Residue replacements in a minibinder for a Solanum NB-ARC domain-containing protein

The target, from a Solanum NB-ARC domain-containing protein: MGGLGKTTLARKLYISPNIASSFPTHAWICVSQEYNKMDLLKTIIKSIQGCTKETLDLLERMAERDLEIYHHDLLKERKYLVVVDDVWHREAWESLKRAFPDSKNGSRVIITT

The starting minibinder: MKKYRFRPKDSDENYFVYVKKISDDKFQMIIKEEGSDEELSNKIYSEEDADDVIELLYEEAPNEEDSFDLLIDLLNMIQ

Predicted complex (target, then binder):
């Protein structure tokens, strides 16, 4: 069997215990689902905070601007690793990329195509 | 080129790994032993042959931020 491919290597890194200790906040999202910026941001938030009734109710009440602010604030004070998997459309990543805060604490994003 | 310090697991030796993106699907990697000007390796990797070197670095990576930064940067370079 040949090499592992980019998604497989990213997954190995993501599930590594060493990475979990280095990035206490981490999320894996797949853009191959129906693309919607709000849905992807909600998915990241759910991955970080869990799918409690309180979280779900909160997210359903937010307009897009509120959700962007919430997502930005949630991530800016955390050391995070987010994997954005299956990015086949550059427009989708360029739109989503702008919602991530500039990292000053070693936070990282991994993109796979 | 971005420079990373890399000490393989269970090794007393430190290496400097230099990486430069050449194109959308290629990067150059130069490896030197710390304290030496000699290039132990100077190769250009394509998307198809980069997986093996990234996997090797993953297997040898210590639990240190420089090694994670190297791996993440390499994965992002071979888009």
């Amino acid at each position: 069997m040949g090499g592992l491919g980019k998604t497989t290597l990213a997954r190995k890194l993501y599930i590594s215990p060493n990475i979990a200790s280095s990035f206490p906040t981490h999320a894996w999202i797949c853009v191959s689902q129906e693309y919607n910026k709000m849905d992807l941001l909600k998915t990241i938030i759910k991955s970080i905070q869990g799918c409690t009734k309180e979280t779900l109710d909160l997210l359903e009440r937010m307009a897009e601007r509120d959700l962007e602010i919430y997502h930005h604030d949630l991530l800016k004070e955390r050391k995070y690793l987010v994997v954005v998997d299956d990015v086949w459309h550059r427009e989708a990543w360029e739109s989503l990329k702008r919602a991530f805060p500039d990292s000053k604490n070693g936070s990282r994003v991994i993109i796979t195509t | 080129m971005k420079k990373y310090r890399f000490r393989p697991k269970d090794s007393d030796e430190n290496y400097f790994v230099y990486v430069k993106k050449i194109s959308d699907d290629k990067f150059q990697m130069i490896i030197k032993e710390e304290g030496s000007d000699e290039e132990l390796s100077n190769k250009i990797y394509s998307e198809e042959d980069a997986d093996d070197v990234i996997e090797l670095l993953y297997e040898e990576a210590p639990n240190e931020e420089d090694s994670f930064d190297l791996l993440i940067d390499l994965l992002n370079m071979i888009q």

All structures and binding outcomes here are computed predictions, and none was tested by experiment.

Trial 1. The starting design was the first template, and I78E put an acid in place of Ile78, in the binder's C-terminal tail. This template had no reliable placement on the target, so its residues had no assignable contacts. The result was a predicted loss. The variant did not dock convincingly either, leaving the reason unknown.

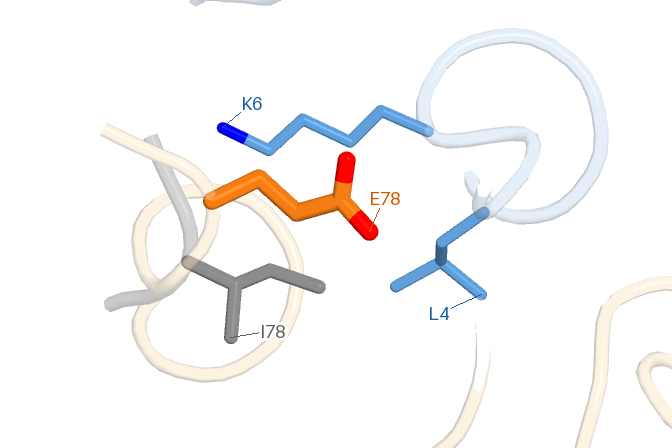
I78E near target Leu4 and Lys6, with the old side chain in gray, the new one in orange and target residues in blue. Throughout, dashed lines are the polar contacts of just the one model drawn; the text follows the consensus of the predictions, so the two can differ.

Trial 2. E59Q removed the charge from Glu59, in the binder's first helix. It scored level with the template, and the binding mode remained uncertain.

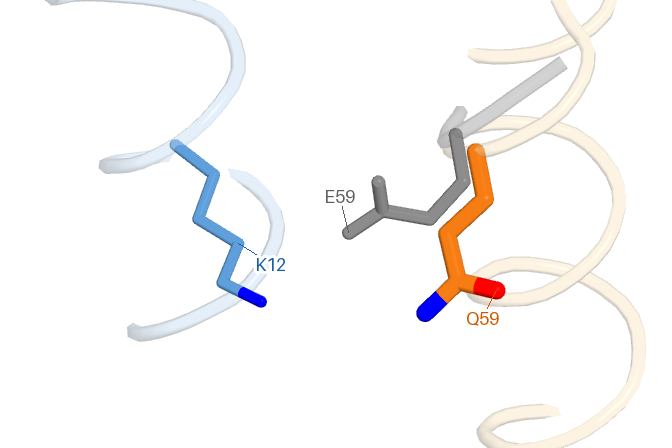
E59Q with target Lys12.

Trial 3. D51A+D52E+L75P changed two aspartates in the first helix and a leucine in the second. The variant scored below the template and still lacked a credible placement. Proline tends to disrupt helices, but the loss could not be pinned on any one replacement.

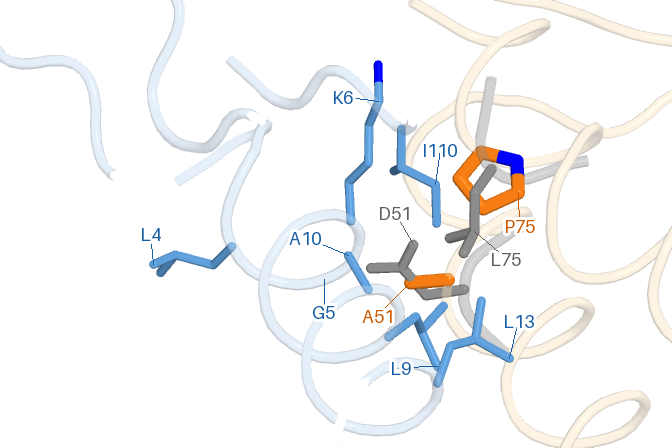
L75P and D51A with target residues including Gly5, Lys6, Leu9 and Ala10.

Trial 4. E55A trimmed Glu55, in the first helix, to a methyl side chain. The prediction was essentially unchanged, and again no dependable interface formed.

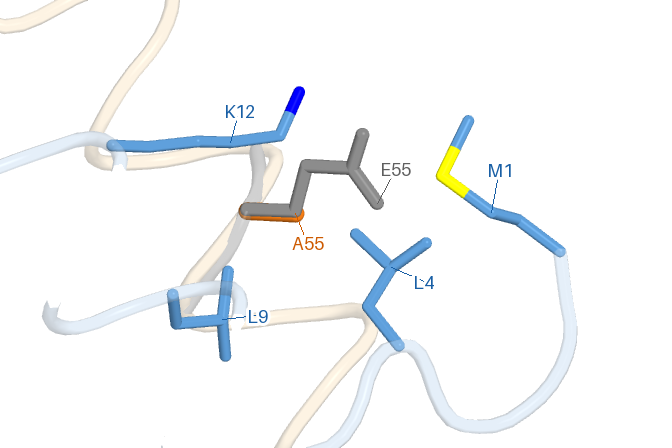
E55A with target Met1, Leu4, Leu9 and Lys12.

Trial 5. D52V+E65D+L75F made position 52 in the first helix hydrophobic, and in the second helix shortened Glu65 and made Leu75 aromatic. A predicted loss followed. With the complex still undefined, there were no contacts to explain it.

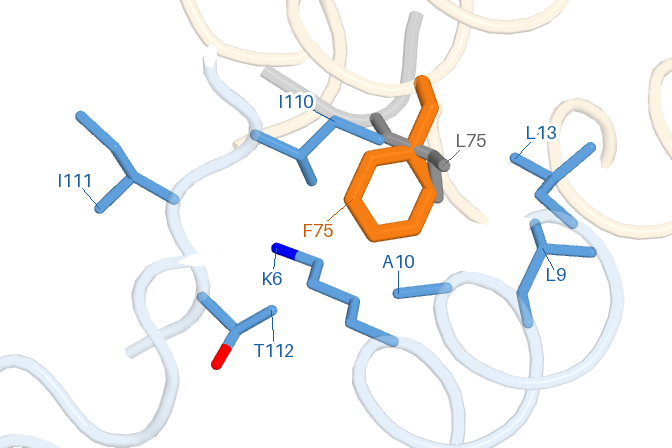
L75F with target residues including Lys6, Leu9, Ala10 and Ile110.

Trial 6. D69I exchanged Asp69, an acid in the second helix with no assignable partner, for a branched hydrocarbon. This brought a large predicted gain, and the variant became the template. The binder now had a defined position, with Ile69 against the target's Phe23, Gly106 and Arg108. Isoleucine can cover an aromatic ring and the aliphatic stem of an arginine, whereas aspartate is costly to remove from water. That difference probably let the second helix settle onto the target.

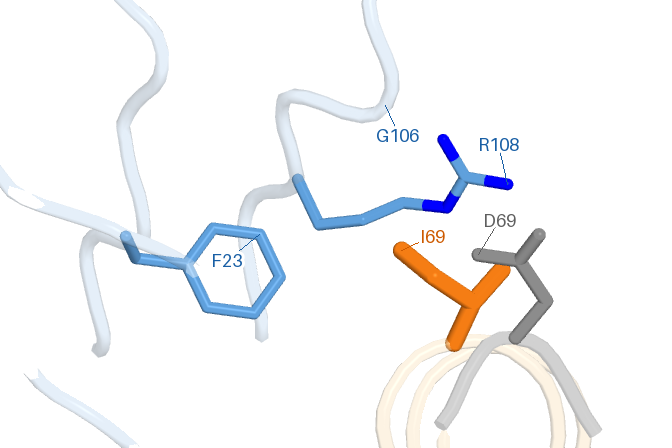
D69I with target Phe23, Gly106 and Arg108.

Trial 7. N63P altered the loop between the binder's helices, where Asn63 touched target Pro17 and made a backbone hydrogen bond to target Asn18. It scored below the template. Pro63 kept the bond and leaned on Asn18 instead of Pro17. So small a shift hardly explained the loss, though proline may have constrained the loop unfavorably.

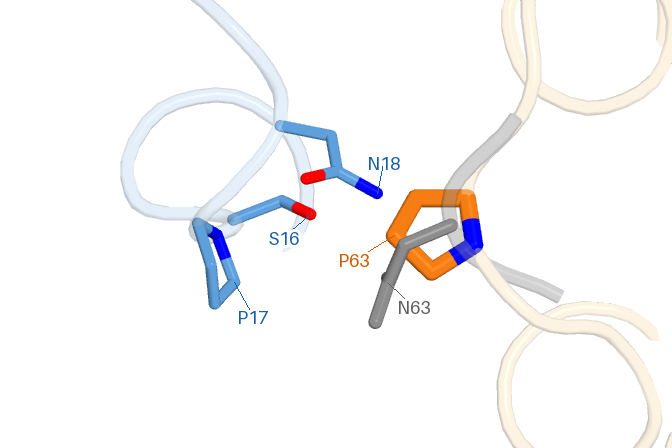
N63P with target Ser16, Pro17 and Asn18.

Trial 8. D51Y+D52M+I72W touched both helices. Asp51 and Asp52 had hydrogen-bonded to the target backbone at Gly5 and Gly3, respectively, and Ile72 had nestled among target Leu13, Phe23, Leu81, Arg108 and Ile110. The combination gave a predicted loss. Both bonds disappeared, with Tyr51 lying along target Gly5, Lys6 and Leu9 and Met52 finding no lasting partner. Trp72 reached target Ala10, Tyr14 and Val83 but left Phe23 and Arg108. Either the missing bonds or the bulky ring could have been responsible.

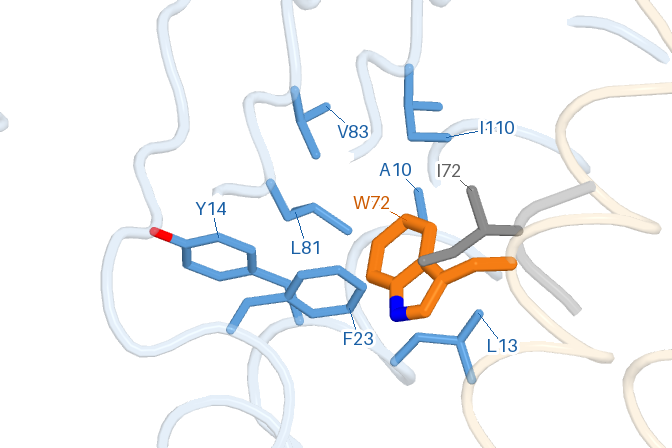
I72W with target residues including Ala10, Leu13, Tyr14, Phe23 and Val83.

Trial 9. In E60Q+E65D+L71I, Glu60 had no regular partner, Glu65 formed a salt bridge with target Lys79, and Leu71 rested on target Leu13. This variant fell below the template. Gln60 stayed free, and Asp65 kept the bridge and hydrogen-bonded to target Ser22, but Ile71 lost hold of Leu13. Isoleucine branches closer to the backbone and may have fallen short, although its effect was not isolated.

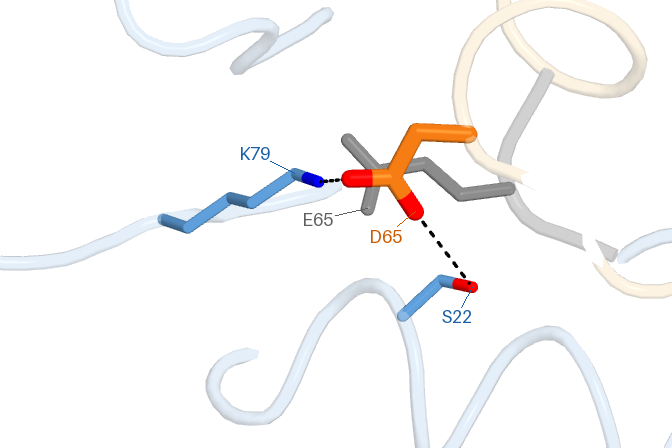
E65D with target Ser22 and Lys79.

Trial 10. F68M+L75I+I78Y ran along the second helix and tail. Phe68 had covered target Ser16, Asn18, Ile19, Ser22 and Phe23. Leu75 had lain against target Lys6, Leu9 and Ala10, and both it and Ile78 made backbone hydrogen bonds to Lys6. The predicted loss was large. Met68 touched only Leu13 and Ile19, Ile75 gave up Ala10, and neither bond survived, with Tyr78 just grazing Lys6. Binder Ile69 also slipped off Phe23 and Arg108, suggesting that the changes together loosened the helix along its length.

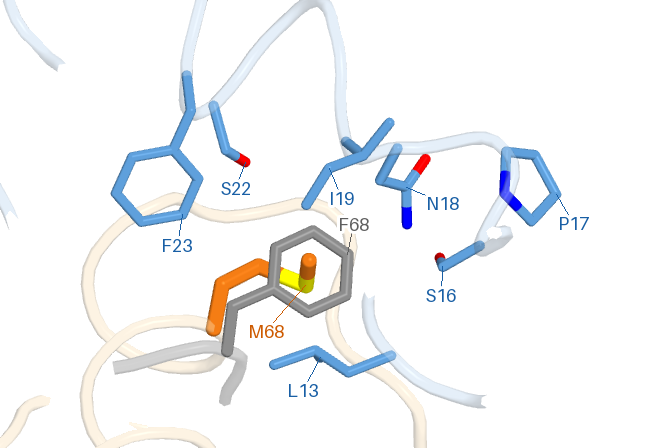
F68M with target residues including Leu13, Ser16, Asn18, Ile19, Ser22 and Phe23.

Trial 11. I72L swapped Ile72 for its isomer at the hydrophobic site lined by target Leu13, Phe23, Leu81, Arg108 and Ile110. It scored far below the template. Leu72 no longer met Leu81 or Arg108, binder Ile69 left target Gly106, and binder Tyr58 lost its hydrogen bond to the backbone of target Lys12. Those last two losses had also accompanied tryptophan at 72. The site therefore seemed to select isoleucine's shape as well as its hydrophobicity.

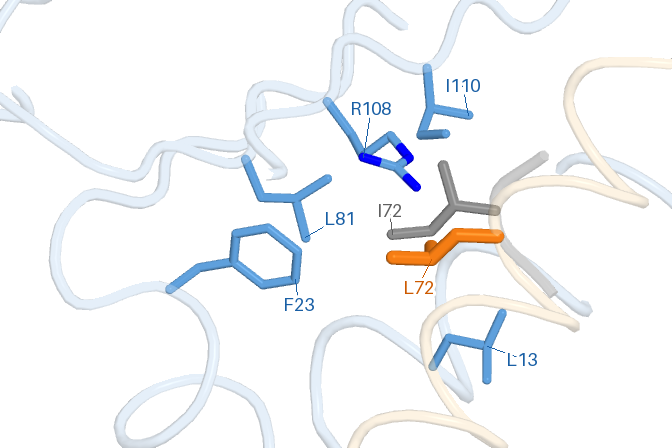
I72L with target Leu13, Phe23, Leu81, Arg108 and Ile110.

Trial 12. K43E+D51E+I69S reversed the charge of Lys43, a strand residue with no lasting target contact, lengthened Asp51, which bonded to the backbone of target Gly5, and removed Ile69 from target Phe23, Gly106 and Arg108. A large predicted loss resulted. Glu43 stayed out of the interface, and Glu51 preserved the bond while adding contact with target Leu9. Ser69 merely brushed Arg108. Given trial 6, a small polar residue at 69 was the likeliest cause.

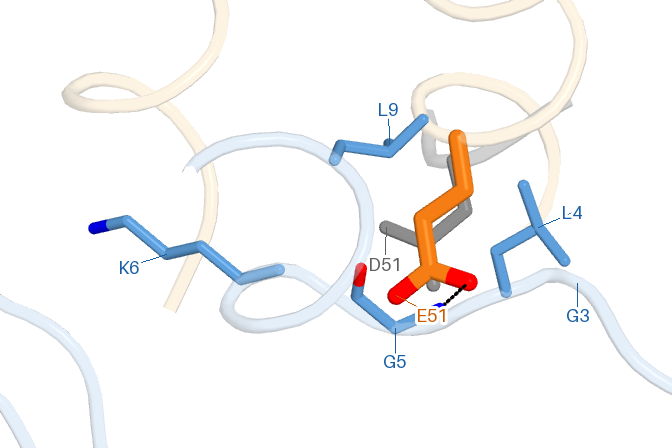
D51E with target Gly3, Leu4, Gly5, Lys6 and Leu9.

Trial 13. L75Y placed a phenol ring where Leu75 met target Lys6, Leu9 and Ala10 and bonded through its backbone to Lys6. The variant came out far below the template and could no longer be docked reliably. The long, rigid side chain probably did not fit where the end of the helix approached the target so closely.

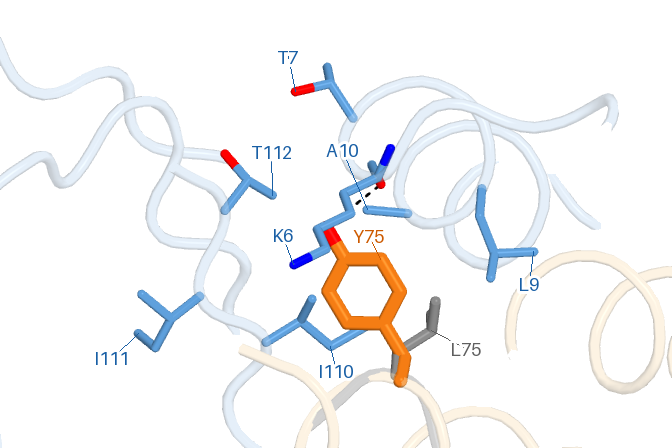
L75Y with target residues including Lys6, Leu9, Ala10 and Ile110.

Trial 14. E55Y put an aromatic ring in place of Glu55, which touched target Leu4. It scored about even with the template and was not kept. Tyr55 extended to target Leu9 and Lys12, while binder Asn63 traded target Pro17 for Asn18 and binder Phe68 left target Ser16. The added packing may have been offset by these shifts.

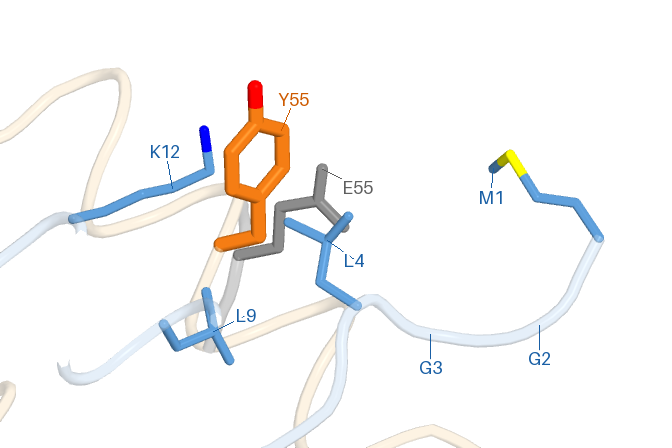
E55Y with target residues including Leu4, Leu9 and Lys12.

Trial 15. Y58D+N63D+I78V introduced two acids and shortened a side chain in the tail. Tyr58, in the first helix, had leaned on target Lys12 and hydrogen-bonded to its backbone and to Ser16. Asn63 had engaged target Pro17 and Asn18, and Ile78 had bonded to target Lys6. The outcome was a predicted loss. Asp58 touched Leu9 and formed a salt bridge with Lys12, and Asp63 added a hydrogen bond to Asn18. However, Val78 scarcely reached Lys6, binder Ile54 left Leu9, and binder Phe68 left Asn18 and Ser22. The new polar links apparently did not make up for the lost contacts.

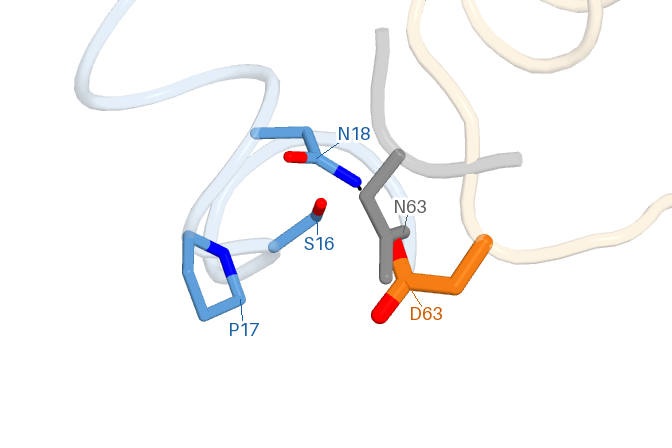
N63D with target Ser16, Pro17 and Asn18.

Trial 16. I54L+E55Y+Y58F reworked one face of the first helix. Ile54 had touched target Leu9, Glu55 had touched target Leu4, and Tyr58 had hydrogen-bonded to target Lys12 and Ser16. The variant scored above the template and took its place. Leu54 turned to target Met1, Tyr55 lay on Leu9, and Phe58, lacking the hydroxyl, spread over Leu9, Lys12 and Leu13. Binder Glu47 also gained a backbone-to-backbone hydrogen bond with Met1. Covering the target's leucines plausibly outweighed the lost polar bonds. Since E55Y alone had been neutral, the gain appeared to need at least one of the other replacements.

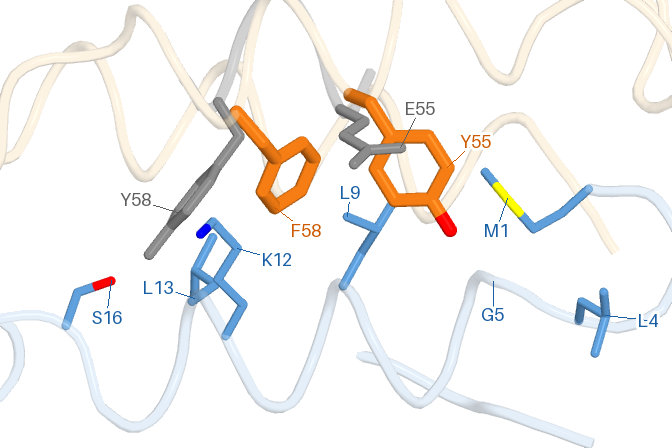
Y58F and E55Y with target residues including Leu4, Leu9, Lys12, Leu13 and Ser16.

Trial 17. Y55L+F58M+D73L removed the rings of Tyr55 and Phe58, which between them covered target Leu9, Lys12 and Leu13, along with the charge of Asp73, in the second helix, which paired with target Arg108. The prediction showed a large loss, and no trustworthy complex remained. Flat aromatic packing and a salt bridge had gone at once, so their shares could not be separated.

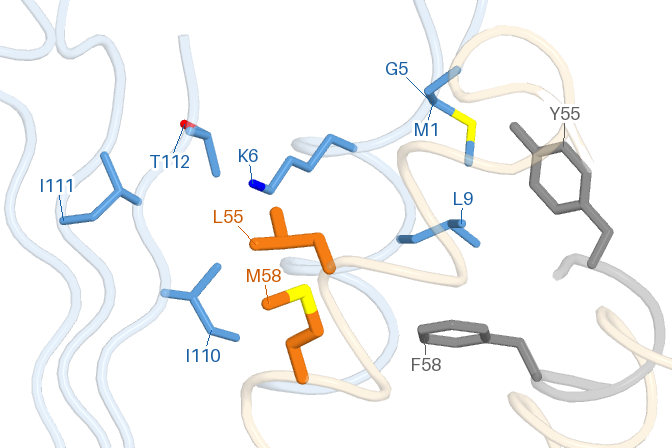
F58M and Y55L, overlaid on the template's pose, with target residues including Met1, Gly5, Lys6 and Leu9.

Trial 18. L54E+F58L+L75M replaced Leu54, which touched target Met1, Phe58, on target Leu9, Lys12 and Leu13, and Leu75, on target Lys6, Leu9 and Ala10. It scored well below the template, a large loss. Glu54 formed a salt bridge with Lys12, and Met75 kept leucine's contacts and added target Ile110. But Leu58 only skimmed Lys12 and Leu13, and binder Glu47, Asp51 and position 54 all parted from Met1. This pointed toward the first helix, where a new charge pair again came with lost packing.

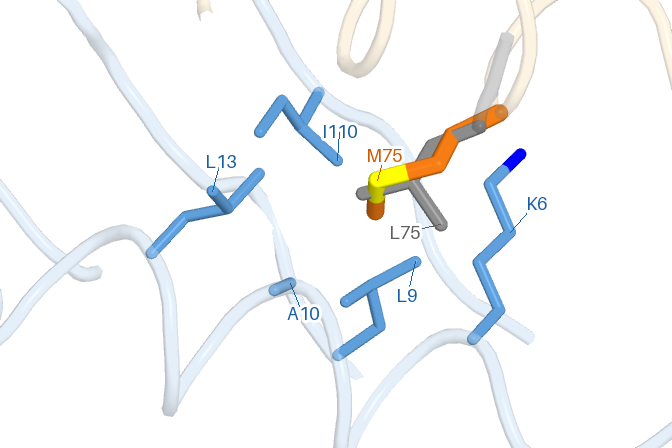
L75M with target Lys6, Leu9, Ala10, Leu13 and Ile110.

Trial 19. E65S+I69Y+L71F changed the second helix, where Glu65 touched target Ser22 and paired with Lys79, Ile69 met target Phe23, Gly106 and Arg108, and Leu71 rested on target Leu13. This was a large predicted loss. Ser65 gave up the salt bridge, although Tyr69 kept isoleucine's partners and hydrogen-bonded to Lys79, and Phe71 added target Leu9. Meanwhile binder Phe58 left Leu9, and binder Glu47 and Asp51 left Met1. The missing bridge may have mattered, or the larger rings may have displaced the first helix.

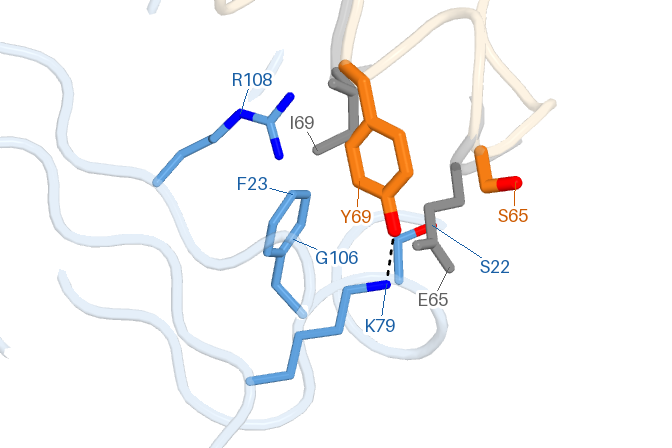
I69Y and E65S with target Ser22, Phe23, Lys79, Gly106 and Arg108.

The best design overall was the template from trial 16, carrying I54L+E55Y+Y58F+D69I. It scored far above the start and had a confidently predicted interface.

Its sequence: MKKYRFRPKDSDENYFVYVKKISDDKFQMIIKEEGSDEELSNKIYSEEDADDVLYLLFEEAPNEEDSFILLIDLLNMIQ

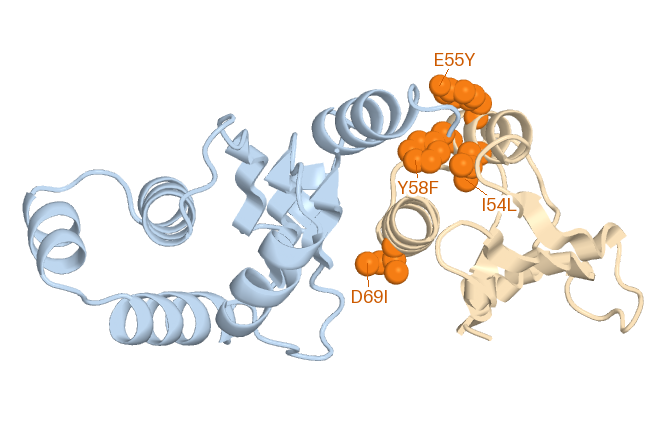
The final complex, with the target in pale blue, the binder in pale orange and side chains that differ from the start as orange spheres.

Against this target, the predictions favored a closely fitted hydrophobic face on the binder's second helix. Isoleucine at 69, over target Phe23, Gly106 and Arg108, had the clearest support. Position 72 also called for isoleucine, among target Leu13, Phe23, Leu81 and Ile110, and position 75 suited leucine, beside target Lys6, Leu9 and Ala10. Phe68, along the target stretch from Ser16 to Phe23, and Leu71, on target Leu13, completed the face, although neither was varied alone. On the first helix, the favored set was Leu54 at target Met1, with aromatic rings at 55 and 58 over target Leu9 and Leu13.

Around this core, the best model retained the acids Glu65 and Asp73, paired with target Lys79 and Arg108, and backbone hydrogen bonds from binder Glu47 to Met1, Asn63 to Asn18, and Leu75 and Ile78 to Lys6. The predictions argued against a small polar residue at 69, leucine at 72, tyrosine at 75 and proline at 63. With less certainty, because the replacements came in groups, they also disfavored giving up the ring at 58 or 68, or trading hydrophobic packing for a salt bridge to target Lys12.